# Designing a minibinder for an IrrE N-terminal-like domain

How can a small protein bury an oily patch while also satisfying the polar backbone beside it? That is the problem posed by this site on an IrrE N-terminal-like domain-containing protein, where hydrophobic helices adjoin a loop bearing charged side chains.

Target sequence: MTVNICGIPHKVIECEDNFNIDTHFGMIDYAKCEIKINKDLTEQGKKETICHEMVHGILVHLGYEEYSQNEQFVQALGNAIYQGFEIKEN

Starting binder, 91 residues: SDEYDSEKFSENTAKMLKKQAKQLKQKAEKTTDPSAKDKLKKEIIIQFEIIEKVFQILLENTYDSKKEKAKIFFKNNQDVLYKAYQEILSQ

A model of the two together, with the target as the first chain:
Amino acid sequence: MTVNICGIPHKVIECEDNFNIDTHFGMIDYAKCEIKINKDLTEQGKKETICHEMVHGILVHLGYEEYSQNEQFVQALGNAIYQGFEIKEN
Amino acid sequence: SDEYDSEKFSENTAKMLKKQAKQLKQKAEKTTDPSAKDKLKKEIIIQFEIIEKVFQILLENTYDSKKEKAKIFFKNNQDVLYKAYQEILSQ
């Protein structure tokens, strides 16, 4: 599965939850253009996590890195997006 | 899919965005120094611009058959934020 972030395709990869982060849900790797998500999440949890990581990616690519580091802001926006949008698969 | 109740979803999302707008309003009301209040109002404007840009980009990534529903959802949430923004700026 691939998602576009500001015209750049990112591969969605299902992995074990060891991402070197505390959340255990997902992460975005800007250098590899990958979104890694925990493979053990429910189907809804995976989709919500993809939206969350896409918000991180969009904010960074637009130059709003400070807002991308605000997890409360990203989580609120990502949750709103997951519930209002159905992201196209490439 | 029919996995999510769209009316309950819209209500919950609107509630979350209203809570965010209320927190911004409360912070602006606590700020008495005019220069600091002006900086906070500018920050609020930037946050609304970011939210709008993110929604627009994600709308472009939504299936064509779902775009009208997503536009209505975005518009409803934008109106909530816009009203809170106008209240802050009119103070």
């Amino acid at each position: 599965m691939t998602v576009n972030i500001c015209g750049i395709p990112h591969k969605v990869i299902e992995c074990e939850d060891n991402f070197n982060i505390d959340t255990h849900f997902g992460m975005i790797d800007y250098a590899k253009c990958e979104i890694k998500i925990n493979k053990d999440l429910t189907e809804q949890g995976k989709k919500e996590t993809i939206c969350h990581e896409m918000v991180h990616g969009i904010l960074v690519h637009l130059g709003y890195e400070e807002y991308s580091q605000n997890e409360q802001f990203v989580q609120a926006l990502g949750n709103a997006i997951y519930q209002g949008f159905e992201i196209k698969e490439n | 899919s029919d996995e999510y109740d769209s009316e309950k979803f819209s209500e919950n999302t609107a509630k979350m965005l209203k809570k965010q707008a209320k927190q911004l309003k409360q912070k602006a009301e606590k700020t008495t120094d005019p220069s600091a209040k002006d900086k906070l109002k500018k920050e609020i404007i930037i946050q609304f611009e970011i939210i709008e840009k993110v929604f627009q980009i994600l709308l472009e990534n939504t299936y064509d058959s779902k775009k009208e529903k997503a536009k209505i959802f975005f518009k409803n949430n934008q109106d909530v934020l816009y009203k809170a923004y106008q209240e802050i700026l009119s103070q």

All structures and outcomes here are computed predictions, untested by experiment.

The starting binder lays helix 2 across target Y67, F73, L77 and I58, while helix 3 and the preceding loop meet target G84, F85, E86 and K88. Each round mutates the running best, and mutations always refer to the binder.

## Round 1

Q: What do T13K, in an early loop, and A70D, in helix 3, do?

A: They make a poorer predicted binder. T13 rests on target A80 and A70 on target F85, but the variant has no reliable pose. Placing charges against nonpolar surfaces is a plausible cost.

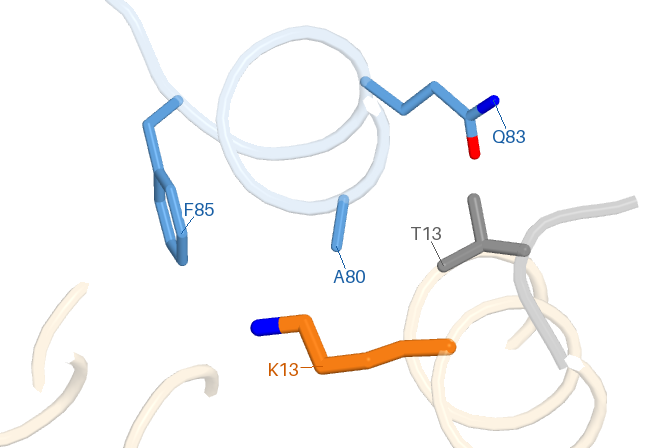
T13K near target A80, Q83 and F85, with the old side chain gray, the new one orange and the target's residues blue. Dashes in these pictures mark polar contacts in a single prediction; the description keeps to bonds found in a majority of the models.

## Round 2

Q: How do the loop mutations F9R and Y63T fare?

A: The pair is predicted to be deleterious. Beforehand, F9 lies against target Q83 and Y63 against target E86 and K88. Both aromatic rings go at once and the docking becomes uncertain, so neither mutation can be singled out.

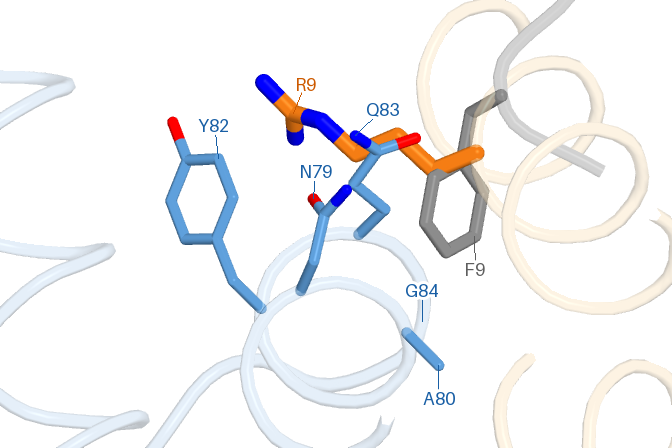
F9R, with the variant overlaid on the earlier pose, near target N79, A80, Y82, Q83 and G84.

## Round 3

Q: What about Y63I, with N77V in helix 3?

A: These are predicted to be neutral, and the start remains the running best. I63 keeps the tyrosine's packing and its backbone hydrogen bond to target E86, suggesting that the ring is dispensable. Position 77 makes no lasting contact either way.

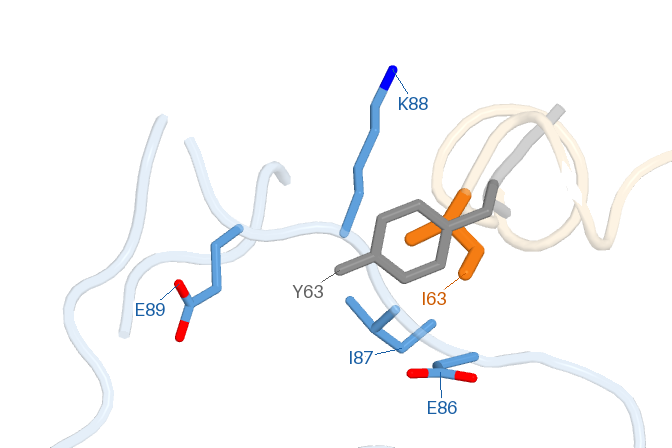
Y63I beside target E86, I87, K88 and E89.

## Round 4

Q: What follows from E60N, in helix 2, and Y63K?

A: The variant is neither a better nor a poorer predicted binder, and is set aside. E60 only grazes target K88, and neither N60 nor K63 holds a steady contact. Position 63 even loses its backbone bond to target E86, so the contacts do not explain the tie.

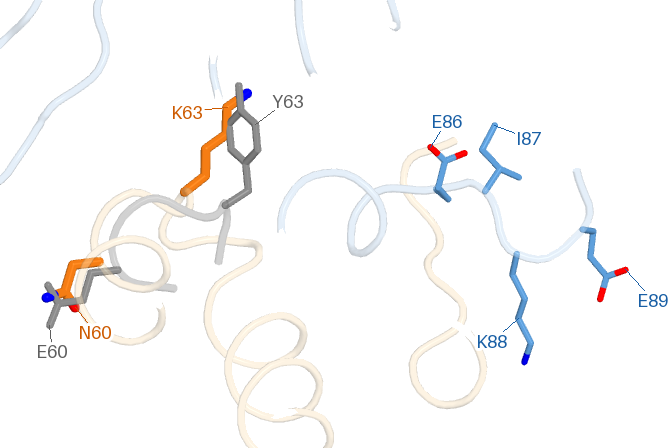
Y63K and E60N near target E86, I87, K88 and E89.

## Round 5

Q: How does helix 2 respond to I50M and L59I?

A: The result is a poorer predicted binder. I50 nestles among target Y64, Y67 and F73, and L59 touches target F85. Both replacements are hydrophobic, yet no convincing pose emerges, hinting that shape matters at one or both positions.

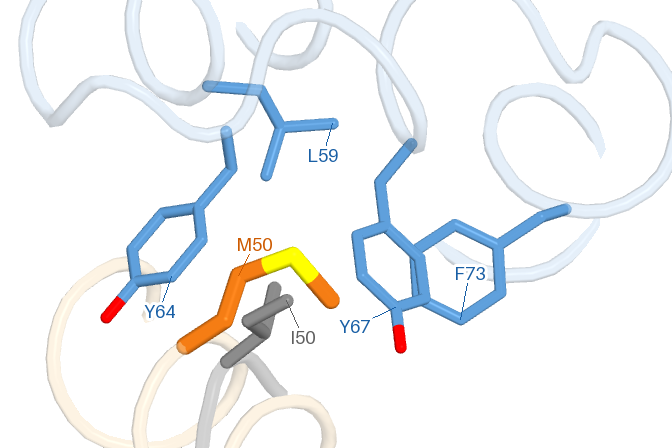
I50M among target L59, Y64, Y67 and F73.

## Round 6

Q: What happens with E43D and E60F, also in helix 2?

A: Together they are predicted to be deleterious. E43 hydrogen-bonds to target Y67, which the shorter aspartate may not reach, while F60 puts a ring where glutamate only skims target K88. Without a dependable pose, the cause stays open.

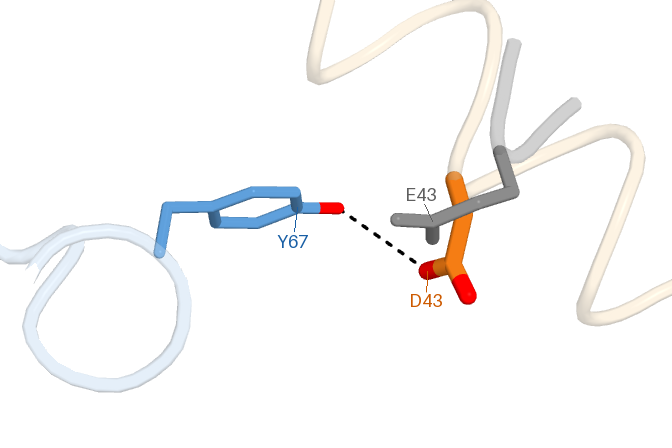
E43D beside target Y67.

## Round 7

Q: What do T13P and the helix 2 mutation L58F bring?

A: They give a better predicted binder, which becomes the running best. L58 touches target I58, I81 and F85; F58 keeps these and also reaches target C51, M54, V55 and I87. The larger ring seems to fill a hydrophobic pocket more completely. Position 13 also shifts from target A80 to Q83, so the credit belongs to the pair.

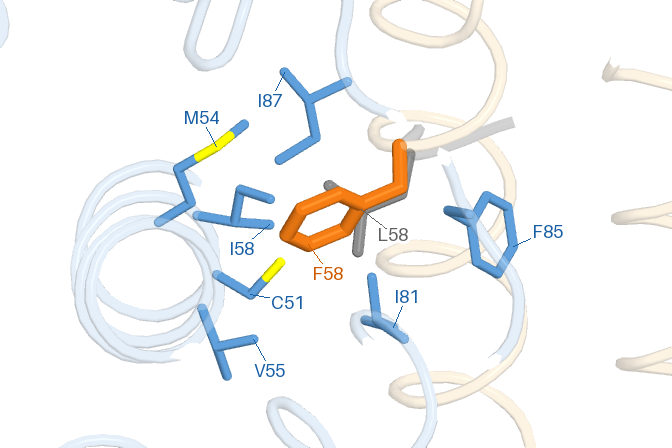
L58F among target C51, M54, V55, I58, I81, F85 and I87.

## Round 8

Q: How does I50T do alongside Y63T?

A: This is a far poorer predicted binder. Threonine offers less carbon and a polar hydroxyl where I50 meets target Y64, Y67 and F73, a likely mismatch. T63 also removes the ring lying along target residues 86 to 88, and no trustworthy pose separates the effects.

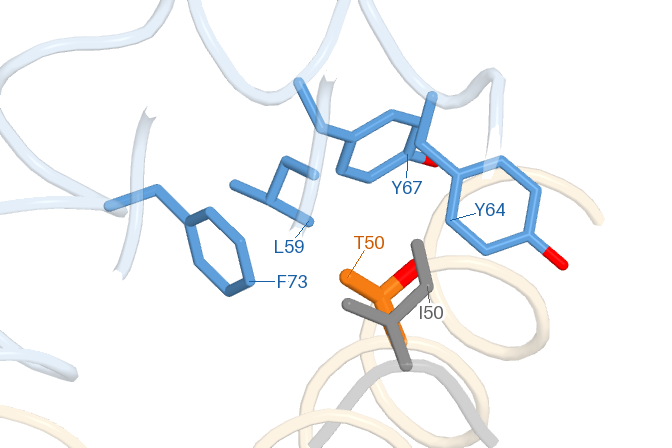
I50T among target L59, Y64, Y67 and F73.

## Round 9

Q: What comes of E60P and N61S, at the end of helix 2?

A: They are predicted to be deleterious. S61 keeps the backbone bond to target K88 but gives up asparagine's contacts with target N4 and M54. P60 loses its own bond to that lysine, and binder F58 slips away from target C51 and V55. Proline may distort the helix end.

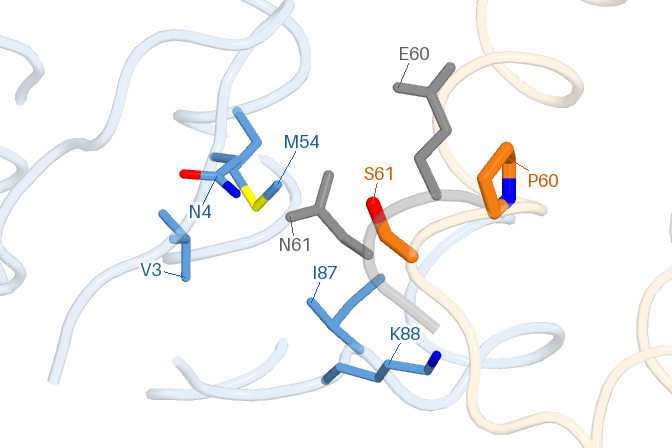
N61S and E60P near target V3, N4, M54, I87 and K88.

## Round 10

Q: What is the effect of F9D, with K66F in helix 3?

A: A poorer predicted binder results. D9 abandons the contact that F9 makes with target Q83. F66 still touches target E86 but cannot form lysine's salt bridge. Either loss could matter.

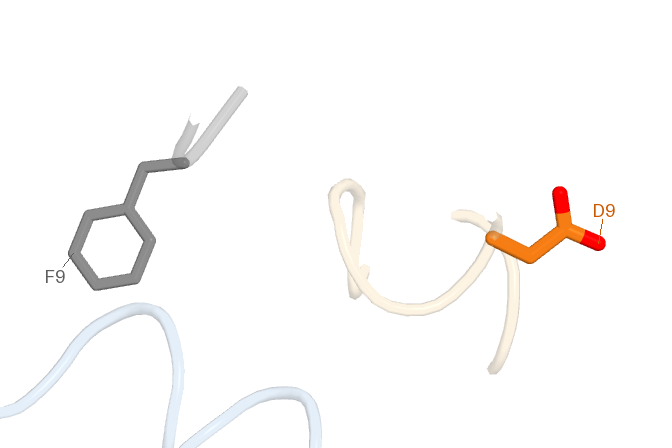
F9D, with the old binder overlaid on the new pose and no target residue close enough to draw.

## Round 11

Q: Where do I57N, in helix 2, and T62L, in the next loop, lead?

A: The pair is predicted to be neutral and is not kept. N57 trades isoleucine's contact with target L62 for a hydrogen bond to the backbone of target C6. Binder L62 settles on target F85, which threonine only brushes, while binder L59 leaves it. Gains and losses appear to cancel.

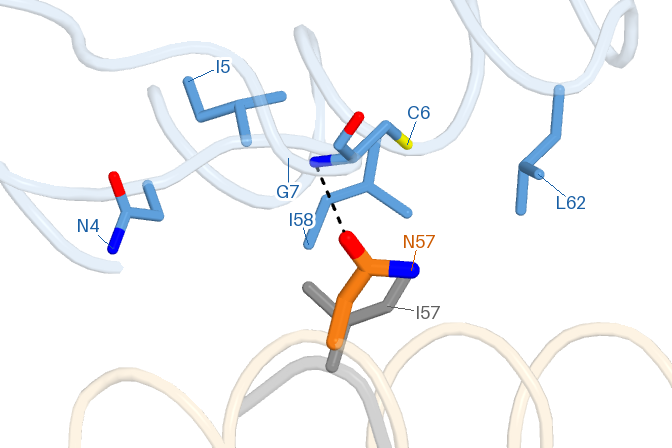
I57N near target N4, I5, C6, G7, I58 and L62.

## Round 12

Q: How do A70G and F73L in helix 3 fare?

A: They yield a poorer predicted binder. G70 gains a backbone bond to target G84 but loses alanine's packing on target F85. L73 retains target Q83 and G84 but no longer reaches target A80. Smaller side chains probably cover this surface less well, and glycine can loosen a helix.

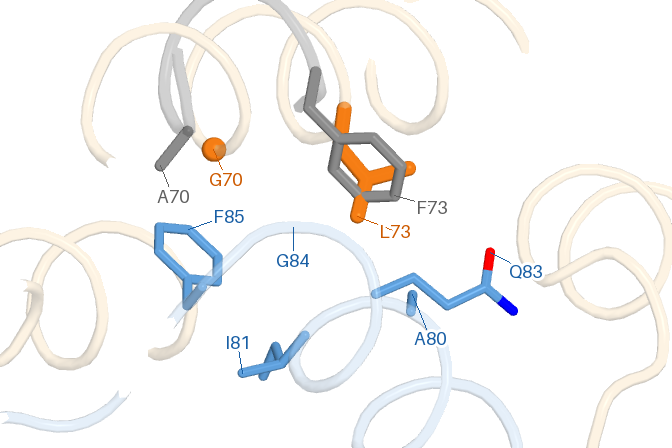
F73L and A70G near target A80, I81, Q83, G84 and F85.

## Round 13

Q: What do Q47L and V54F do in helix 2?

A: They are predicted to be strongly deleterious. Q47 leans on target Y67, and V54 fits between target I58 and L77. The variant cannot be placed with confidence; a ring may overcrowd valine's space, though L47 could contribute.

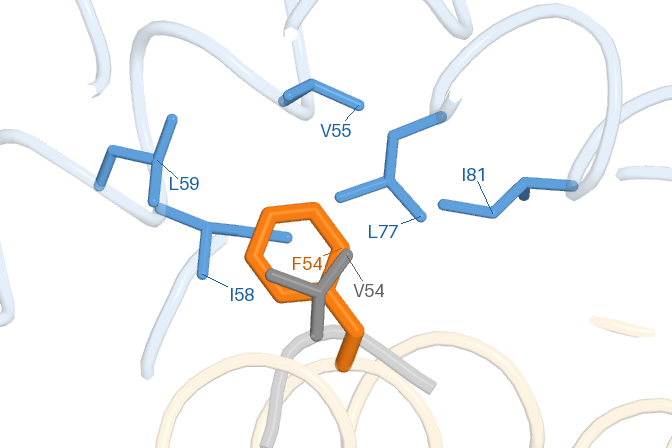
V54F near target V55, I58, L59, L77 and I81.

## Round 14

Q: What about the loop mutation A14Y, with F58P?

A: The variant is a much poorer predicted binder, with no settled pose. Proline removes the ring from the pocket around target I58, I81 and F85 and probably disrupts helix 2. Tyrosine also adds bulk where A14 just skims target A80.

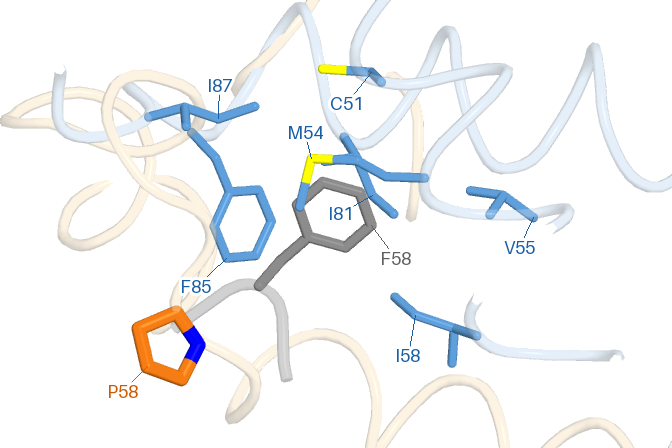
F58P, with the variant overlaid on the earlier pose, among target C51, M54, V55, I58, I81, F85 and I87.

## Round 15

Q: How does Y63T do together with F73Y?

A: This is a better predicted binder and the new running best. Y73 keeps phenylalanine's packing, adds target F85 and hydrogen-bonds to the backbone of target A80, a job suited to its hydroxyl. T63 exchanges tyrosine's bond to the target E89 backbone for bonds to target E86. Its presence here suggests that F9R and I50T drove the setbacks in rounds 2 and 8.

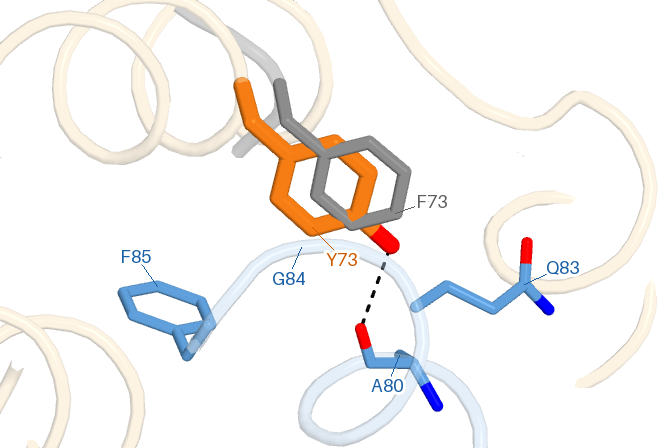
F73Y against target A80, Q83, G84 and F85.

## Round 16

Q: What follows from L59K and N61M in helix 2?

A: These are predicted to be deleterious. K59 still touches target F85, while M61 keeps the backbone bond to target K88 and adds target M54. The contacts do not explain the decline, though a charge beside that phenylalanine may be costly.

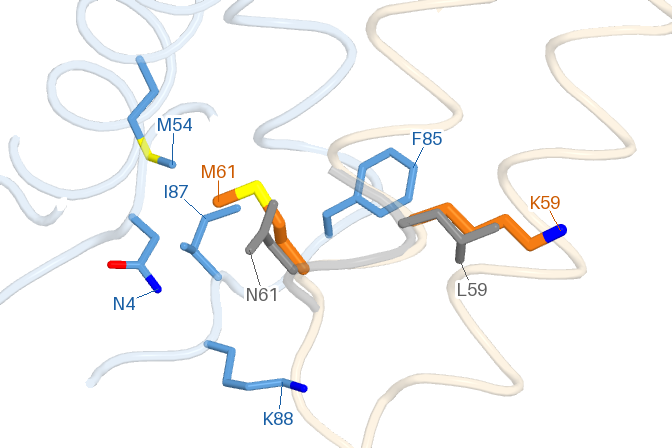
N61M and L59K near target N4, M54, F85, I87 and K88.

## Round 17

Q: What do N12K, in the early loop, and L17F, in helix 1, bring?

A: They make a better predicted binder and are carried forward. Position 17 moves from target A76 and L77 onto target A80, whose small side chain may leave room for a ring. Position 12 has no steady contact before or after, and P13 leaves target Q83, so the contacts explain little of the gain.

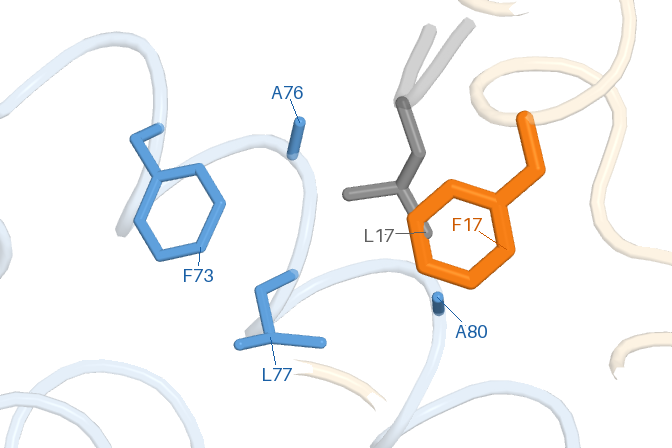
L17F near target F73, A76, L77 and A80.

## What this target wants

The overall best comes from round 17 and carries N12K, T13P, L17F, L58F, Y63T and F73Y. It is a far better predicted binder than the start, with a confidently modelled interface.

Final sequence: SDEYDSEKFSEKPAKMFKKQAKQLKQKAEKTTDPSAKDKLKKEIIIQFEIIEKVFQIFLENTTDSKKEKAKIYFKNNQDVLYKAYQEILSQ

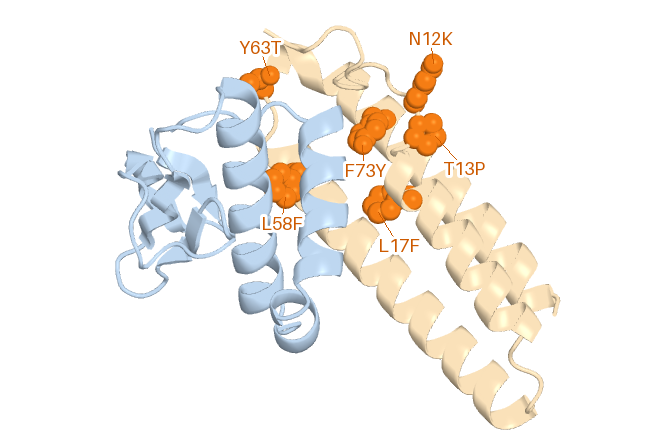
The final complex, with the target pale blue, the binder pale orange and side chains that differ from the start as orange spheres.

The predictions favor a closely fitted hydrophobic face on binder helix 2: I50 against target Y64, Y67 and F73, a compact V54 against target L77 and I81, F55 and L59 on target F85, and a large ring at 58 in the pocket lined by target M54, V55, I58, I81, F85 and I87.

Around that core they favor binder F17 and Y73 over target A80, with the tyrosine bonding to its backbone, A70 on target F85, and F9 near target residues 83 to 86. Binder N61 and T63 pair with the backbone of target K88 and E86, and position 63 tolerates varied side chains.

Because mutations come in pairs, the warnings are inferences. The predictions discourage charges at binder 9, 59 and 70, reshaped or polar side chains at 50, extra bulk at 54, smaller residues at 70 and 73, and proline in helix 2.